The surface this antibody Fv covers on ferrous iron transport protein A, from a Planctomycetota bacterium, is a loop rich in proline and leucine, together with neighboring strands and several charged side chains.

Target: MNAPLPPPPGTQTLDRLPAGTQVQVLAVGGALPVRRRLLEMGLCPGVAVDVIRRAPLGDPLEVRVRGYLLSLRLDQAAQVSVAAVSSAVSSTVSASVAAVS

Starting design: VH: EVQLQESGPSLVKPSQTLSLTCSVTGDSVADDGWSWIRKFPGNKLEYMGYIDDEGDTHYHPSLKSRISITRDTSKNQYYLQLNSVTTEDTATYYCASKLMSVWGAGTTVTVSS VL: DIVLTQSPATLSVTPGDSVSLSCRASQSVEEYLHWYQQKSHESPRLLIKYTSELASGIPSRFSGSGSGTDFTLSINSVETEDFGMYFCQQNTLDSVTFGGGTKLEIK

Co-folded model of the target and the binder:
Amino acid sequence: MNAPLPPPPGTQTLDRLPAGTQVQVLAVGGALPVRRRLLEMGLCPGVAVDVIRRAPLGDPLEVRVRGYLLSLRLDQAAQVSVAAVSSAVSSTVSASVAAVS
Amino acid sequence: EVQLQESGPSLVKPSQTLSLTCSVTGDSVADDGWSWIRKFPGNKLEYMGYIDDEGDTHYHPSLKSRISITRDTSKNQYYLQLNSVTTEDTATYYCASKLMSVWGAGTTVTVSS
Amino acid sequence: DIVLTQSPATLSVTPGDSVSLSCRASQSVEEYLHWYQQKSHESPRLLIKYTSELASGIPSRFSGSGSGTDFTLSINSVETEDFGMYFCQQNTLDSVTFGGGTKLEIK
């Protein structure tokens, strides 16, 4: 079992992000079967992820990864550490916020 | 262990508001999300909505105009109000945890003149 | 809304029999299909979450399988405490709905 490092300051897990947020995957944690599945879904370090919407019960979460939509359980998304793209592209942050639908 | 118990009137007249209370023990109402579900005569279950740990609500679209879910964290309770009831609202009403892993015992409400 | 159709409506069995209960969805619910048991005079009880994950405290004679639109709850060697109602429930991005139920009764 690989124990993930605590996220650096200014990072979050994918499960906590509101719809309309764009982030980049930093790391994928969890037990090996969970981690393998997340990587197979395309949630690899460096990949951009758009948070699209949540199911009525808040689980599952719909994201866009590499141009296609997929749904994640919140316990899966909690294993995905991310960096806010808005902090990495701060000069265009207001355009990104305006694009939230 | 989390336990939920519904309470409220067993009879409500048409056009009135149905008001139910769910009392929660073993967890804080403020720390989780809480749902209402009902079962009609004939075993048809309908998910009604929930209140989340921030106090925000989410309702089934068919009930959105009539339903209100609220909470009182100091009493460790949350509530259902269903306005303008008809005989078609006669059902057993359940409170439950948001993902419905724990359910109350249910309370039967009849809507009749 | 996504319609979940459970079959059979009633299943009469002898303790020790192995049984399968069907839930069919009108469109794909992916893996977001859950199973509940409701015995007489009791609250509903979660048995299986996410198609095949056994809920805490549920005996291993219960199992779930399927994907997309076709789902099965299996009970290996039915015990007397297993008689009652069984409901499937879906939780997709669009809605939350329940099946009409299957009554498991003693033959």

All structures and outcomes here are computed, and none has been measured. Binder residues carry H: (heavy) or L: (light) and are numbered sequentially along each chain; unprefixed residues belong to the target.

Initially, both chains surround the loop's Leu57, while the light chain also reaches Asp59, Pro60, Ser71 and Arg73. Each trial mutates the template, the best design so far, and is compared with it.

## Trial 1

What do H:M100L in CDR-H3 and L:Y50W in CDR-L2 do together?

Result: The modelled interface improves, and both mutations enter the template. H:Met100 only grazes Leu57, whereas the branched leucine packs against it. L:Trp50 rests on Asp59 and Arg73 but lacks tyrosine's hydrogen bond to Asp59. Better nonpolar packing may outweigh that loss, though neither mutation is tested alone.

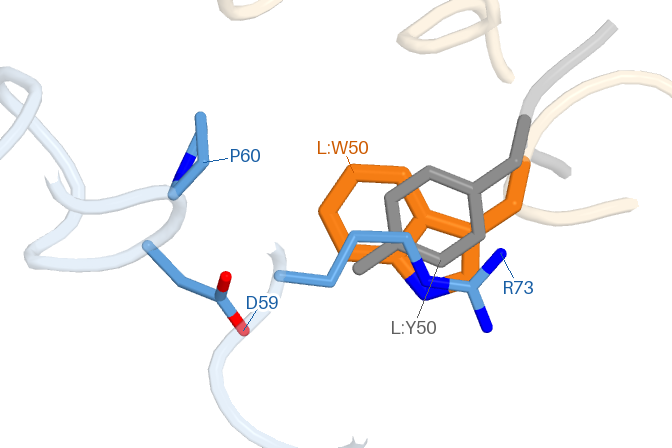
L:Y50W near Asp59, Pro60 and Arg73, with the old side chain gray, the new orange and target residues blue. Dashes in these pictures mark polar contacts in a single prediction; some don't hold up in repeat predictions, and the text doesn't count them.

## Trial 2

What follows from H:K98Q in CDR-H3 with the reversion L:W50Y?

Result: The pair is expected to enhance affinity greatly, and this becomes the template. H:Lys98 hardly reaches Leu57, but neutral glutamine hydrogen-bonds to its backbone. L:Tyr50 regains its bond to Asp59. Elsewhere, L:Asn91 bonds to the Asp59 side chain and H:Asp53 forms a salt bridge with Arg16. This richer polar network plausibly explains the gain.

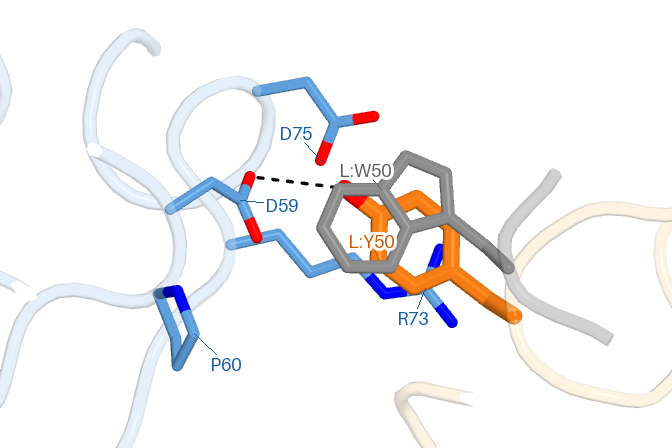
L:W50Y beside Asp59, Pro60, Arg73 and Asp75.

## Trial 3

How does H:E54T in CDR-H2 fare with L:Y32W in CDR-L1?

Result: The modelled interface deteriorates. Uncharged threonine gives up H:Glu54's salt bridge to Arg16. L:Trp32 still packs on Pro60 and Ser71 and adds Arg73, but loses tyrosine's hydrogen bond to the Ser71 backbone. Extra packing apparently cannot repay the polar losses.

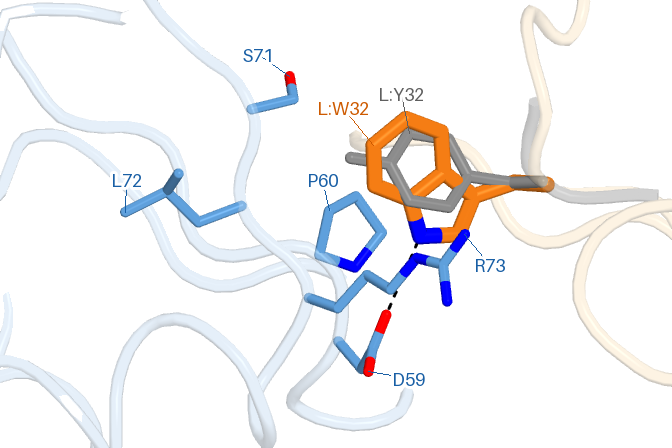
L:Y32W with Pro60, Ser71 and Arg73.

## Trial 4

What happens with H:Q98T and, in CDR-L3, L:N91L?

Result: Predicted affinity falls sharply. The shorter H:Thr98 loses the bond to the Leu57 backbone. L:Leu91 touches Leu57 and Asp59 but cannot reproduce asparagine's bonds to the Asp59 backbone and side chain. Leaving that carboxylate against a hydrocarbon is probably costly.

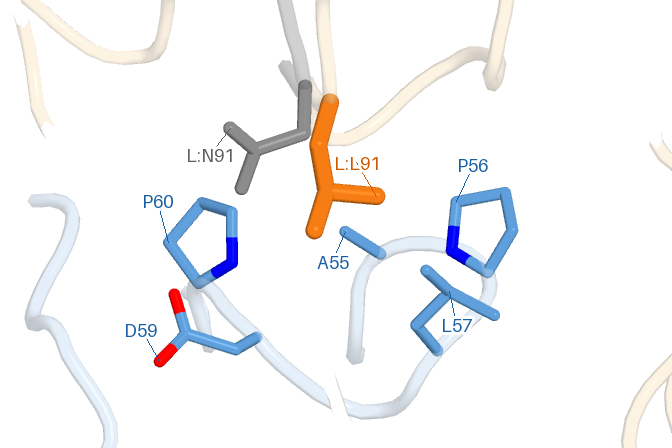
L:N91L beside Leu57, Asp59 and Pro60.

## Trial 5

What is the effect of L:Y32F with L:Y50L?

Result: The modelled interface deteriorates markedly. Phenylalanine keeps the packing on Pro60 and Ser71, and leucine still meets Arg73, but the tyrosines' bonds to Ser71 and Asp59 vanish. L:Asn91 also loses its bond to the Asp59 side chain. With packing largely preserved, the missing hydroxyls are the likely cause.

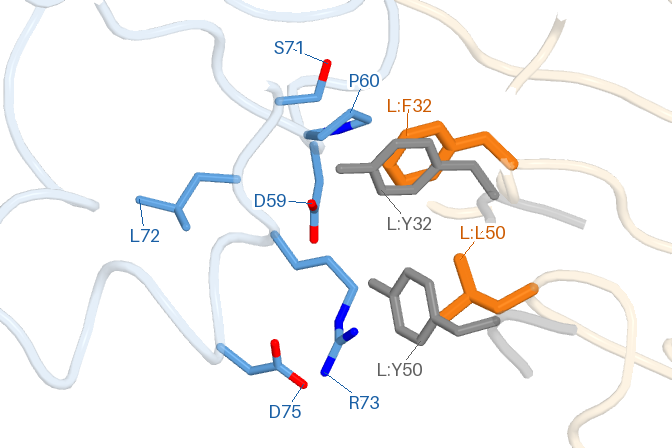
L:Y32F and L:Y50L with Asp59, Pro60, Ser71 and Arg73.

## Trial 6

How does the design respond to H:L100Y plus L:L93F in CDR-L3?

Result: These mutations are expected to reduce affinity substantially. The pose shifts, and H:Tyr100 loses hold of Leu57. L:Leu93 fits against Arg53, Ala55, Pro60 and Glu62, whereas phenylalanine ends up at Arg16. One or both rings may be too bulky for the original arrangement.

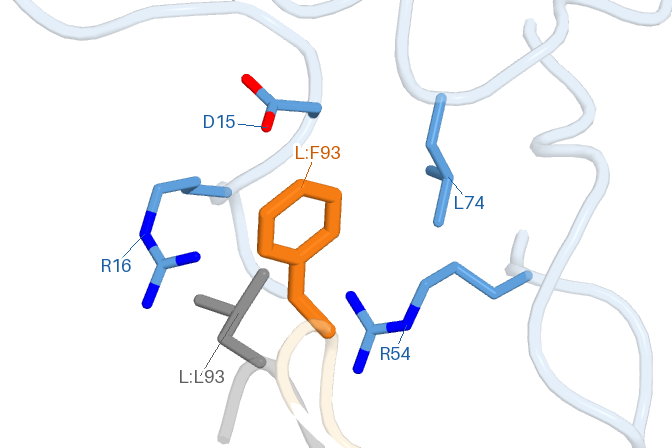
L:L93F near Asp15, Arg16 and Arg54, with the two models superimposed.

## Trial 7

What comes of L:Y32S with L:T92I in CDR-L3?

Result: The modelled interface is far poorer, and the binder sits differently. L:Ser32 bonds to the Arg66 backbone instead of Ser71's. L:Ile92 packs on Gly67, whereas threonine skims the Leu57 loop. Serine retains a hydroxyl, but probably lacks the ring and reach needed to hold Pro60 and Ser71.

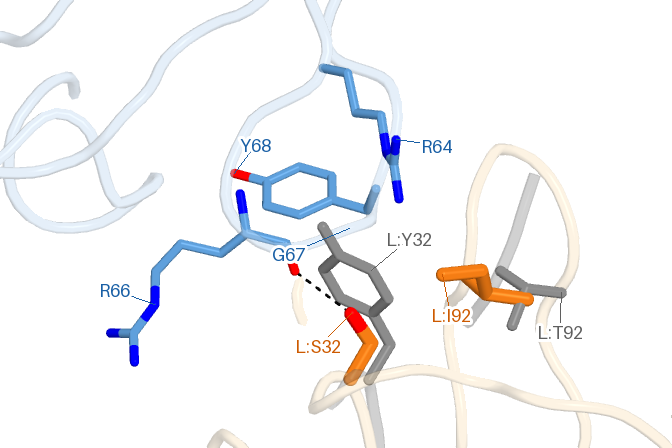
L:Y32S and L:T92I near Arg66 and Gly67, with the two models superimposed.

## Trial 8

What do L:E53D in CDR-L2 and L:N91R bring?

Result: Affinity is predicted to drop. L:Asp53 preserves glutamate's salt bridge with Arg73. L:Arg91 still touches Leu57 but forms neither of asparagine's bonds to Asp59, despite its complementary charge. That suggests geometry matters more than charge here.

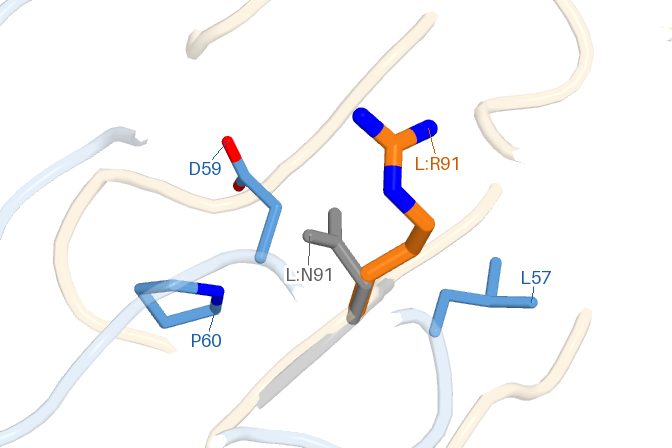
L:N91R beside Leu57, Asp59 and Pro60.

## Trial 9

How does L:Y32H combine with L:Y50L?

Result: The modelled interface deteriorates severely. No reliable pose emerges, so new contacts cannot be read. Both tyrosines that bond to Ser71 and Asp59 are gone, as in trial 5, and histidine's smaller polar ring does not rescue the combination.

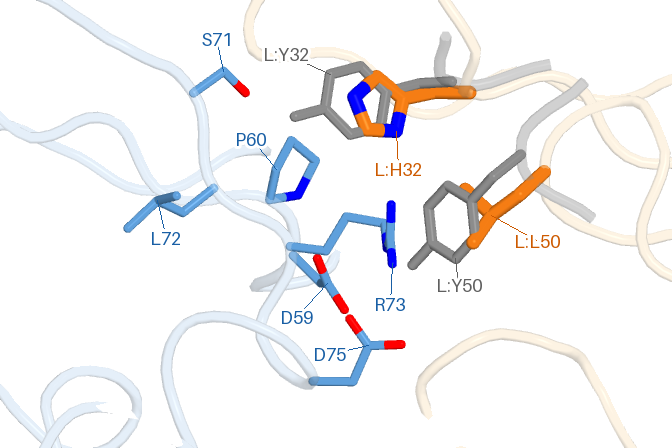
L:Y32H and L:Y50L with Asp59, Pro60, Ser71 and Arg73.

## Trial 10

What about L:Y32P with L:S95Y in CDR-L3?

Result: A large loss of affinity is expected, and the binder cannot be placed with confidence. L:Ser95 scarcely touches Pro56 in the template, while L:Tyr32 both packs and hydrogen-bonds. Proline removes its aromatic ring and hydroxyl and may distort CDR-L1.

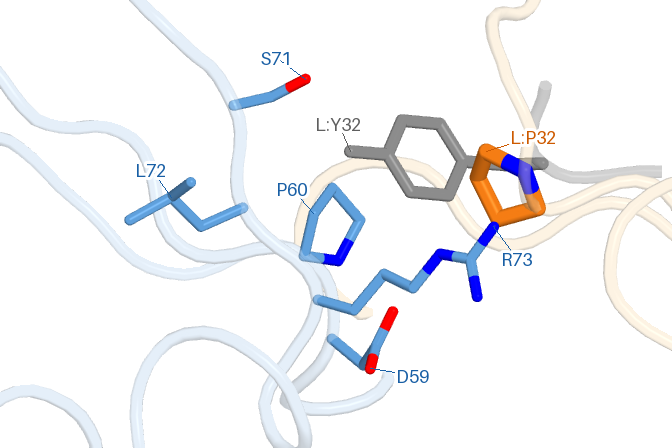
L:Y32P overlaid on the template's pose near Pro60, Ser71 and Arg73.

## Trial 11

Where do H:Y50K in CDR-H2 and L:D94Y in CDR-L3 lead?

Result: The modelled interface worsens. H:Lys50 packs on Leu57 as tyrosine does, and L:Tyr94, like aspartate, only brushes Arg53 and Pro56. The contacts do not explain the decline, though a charged lysine may suit Leu57 less well than a ring.

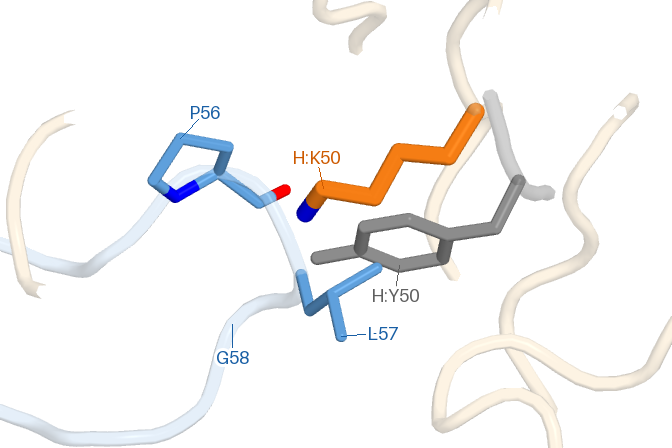
H:Y50K beside Pro56, Leu57 and Gly58.

## Trial 12

What follows from H:H58D in CDR-H2 with the reversion H:Q98K?

Result: The pair is expected to reduce affinity greatly. H:Asp58 touches Pro56, where histidine has no stable contact. However, H:Lys98 forfeits the Leu57 backbone bond, H:Leu99 leaves Leu57, and L:Asn91 releases the Asp59 side chain. This fits the idea that glutamine helps position the target loop.

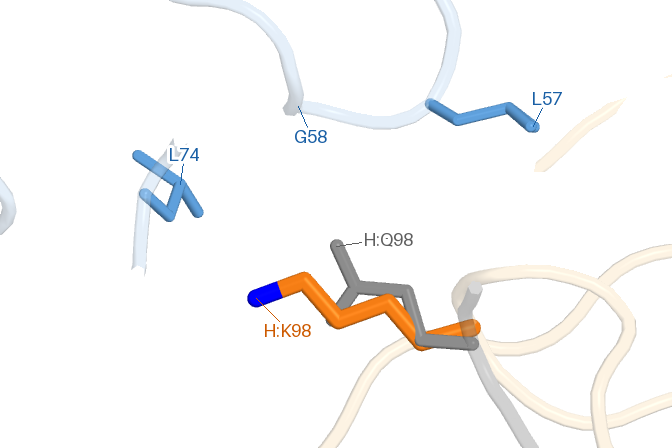
H:Q98K near Leu57, Gly58 and Leu74.

## Trial 13

How does H:L100T fare alongside L:L93F?

Result: The modelled interface deteriorates badly, in a different pose. H:Thr100 loses leucine's contact with Leu57, and L:Phe93 again leaves the patch around Pro60 for Arg16. Sharing phenylalanine with trial 6 makes it a suspect, but both trials also remove H:Leu100.

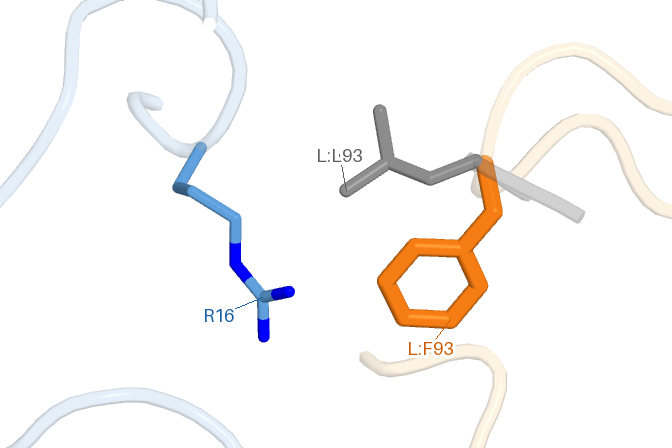
L:L93F near Arg16, with the two models superimposed.

## Trial 14

What does L:Y32P do when paired with L:S95D?

Result: Predicted affinity again falls steeply, with no trustworthy pose. Aspartate at the peripheral L:95 fares like tyrosine in trial 10. The shared proline, which removes L:Tyr32's hold on Pro60 and Ser71, is the likelier cause.

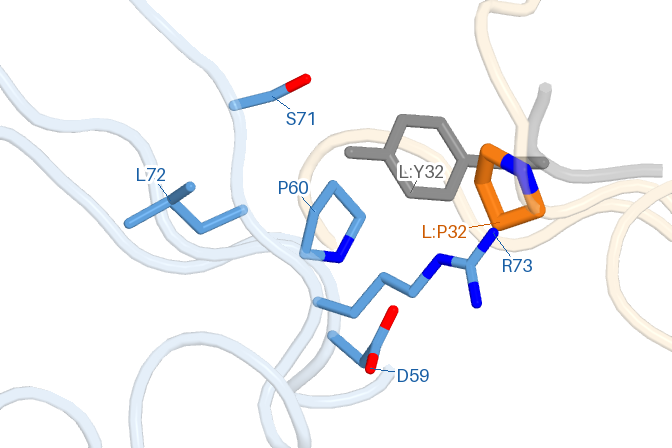
L:Y32P overlaid on the template's pose beside Asp59, Pro60 and Ser71.

## Trial 15

What is the effect of H:E54D with L:L54S in CDR-L2?

Result: The modelled interface is essentially unchanged, and the template stays. The shorter H:Asp54 keeps glutamate's salt bridge to Arg16, suggesting that either acid serves. Neither leucine nor serine at L:54 makes lasting contact with the target.

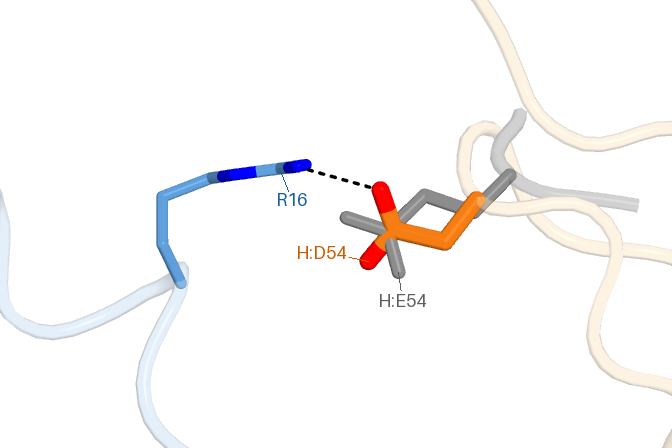
H:E54D beside Arg16.

## Trial 16

What happens with H:Q98A and L:L93Q?

Result: These mutations are expected to reduce affinity considerably. Alanine's methyl group cannot bond to the Leu57 backbone, and polar L:Gln93 only skims the patch that leucine fills. H:Leu99 also leaves Leu57, and L:Asn91 loses the Asp59 side chain. Either mutation could contribute.

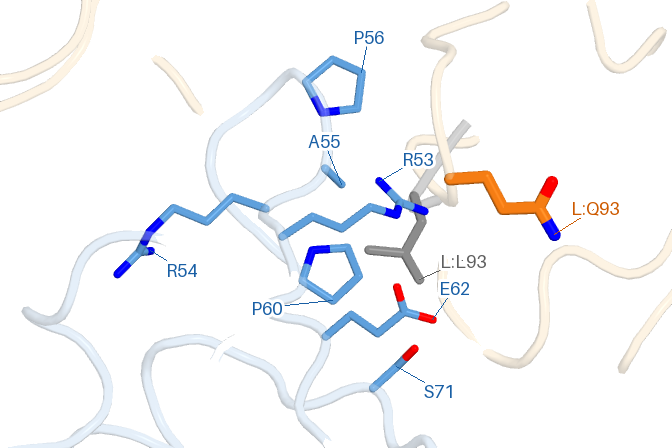
L:L93Q near Arg53, Ala55, Pro60 and Glu62.

## The design carried forward

The best design is the template from trial 2, which differs from the start by H:K98Q and H:M100L. Its interface is confidently modelled, and its predicted affinity is far above the starting design's.

Final design: VH: EVQLQESGPSLVKPSQTLSLTCSVTGDSVADDGWSWIRKFPGNKLEYMGYIDDEGDTHYHPSLKSRISITRDTSKNQYYLQLNSVTTEDTATYYCASQLLSVWGAGTTVTVSS VL: DIVLTQSPATLSVTPGDSVSLSCRASQSVEEYLHWYQQKSHESPRLLIKYTSELASGIPSRFSGSGSGTDFTLSINSVETEDFGMYFCQQNTLDSVTFGGGTKLEIK

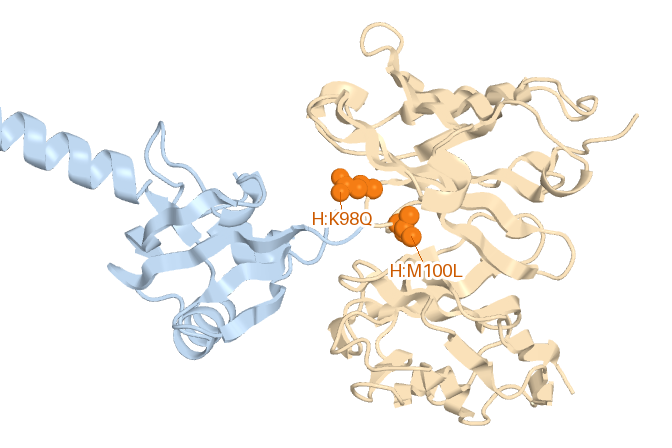
The final complex, with the target pale blue, the binder pale orange and the side chains that differ from the start as orange spheres.

## What the predictions favor

The predictions favor enclosing Leu57 with aromatic and aliphatic side chains: H:Tyr47, H:Tyr50, H:Leu99, H:Leu100 and L:Val96. Leucine also suits L:93, against Ala55, Pro60 and their charged neighbors.

Around this packing, they favor neutral hydrogen-bonding groups of the right reach: H:Gln98 for the Leu57 backbone, L:Asn91 and L:Tyr50 for Asp59, and L:Tyr32 for the Ser71 backbone. Acids at H:53 and H:54 complement Arg16, while those at L:31 and L:53 complement Arg73.

Since mutations come in pairs, individual effects remain inferences. Still, the models argue against replacing L:Tyr32, H:Gln98 or L:Asn91, putting leucine at L:50 or lysine at H:50, removing the charge at H:54, or exchanging the leucines at H:100 and L:93 for aromatic or polar residues.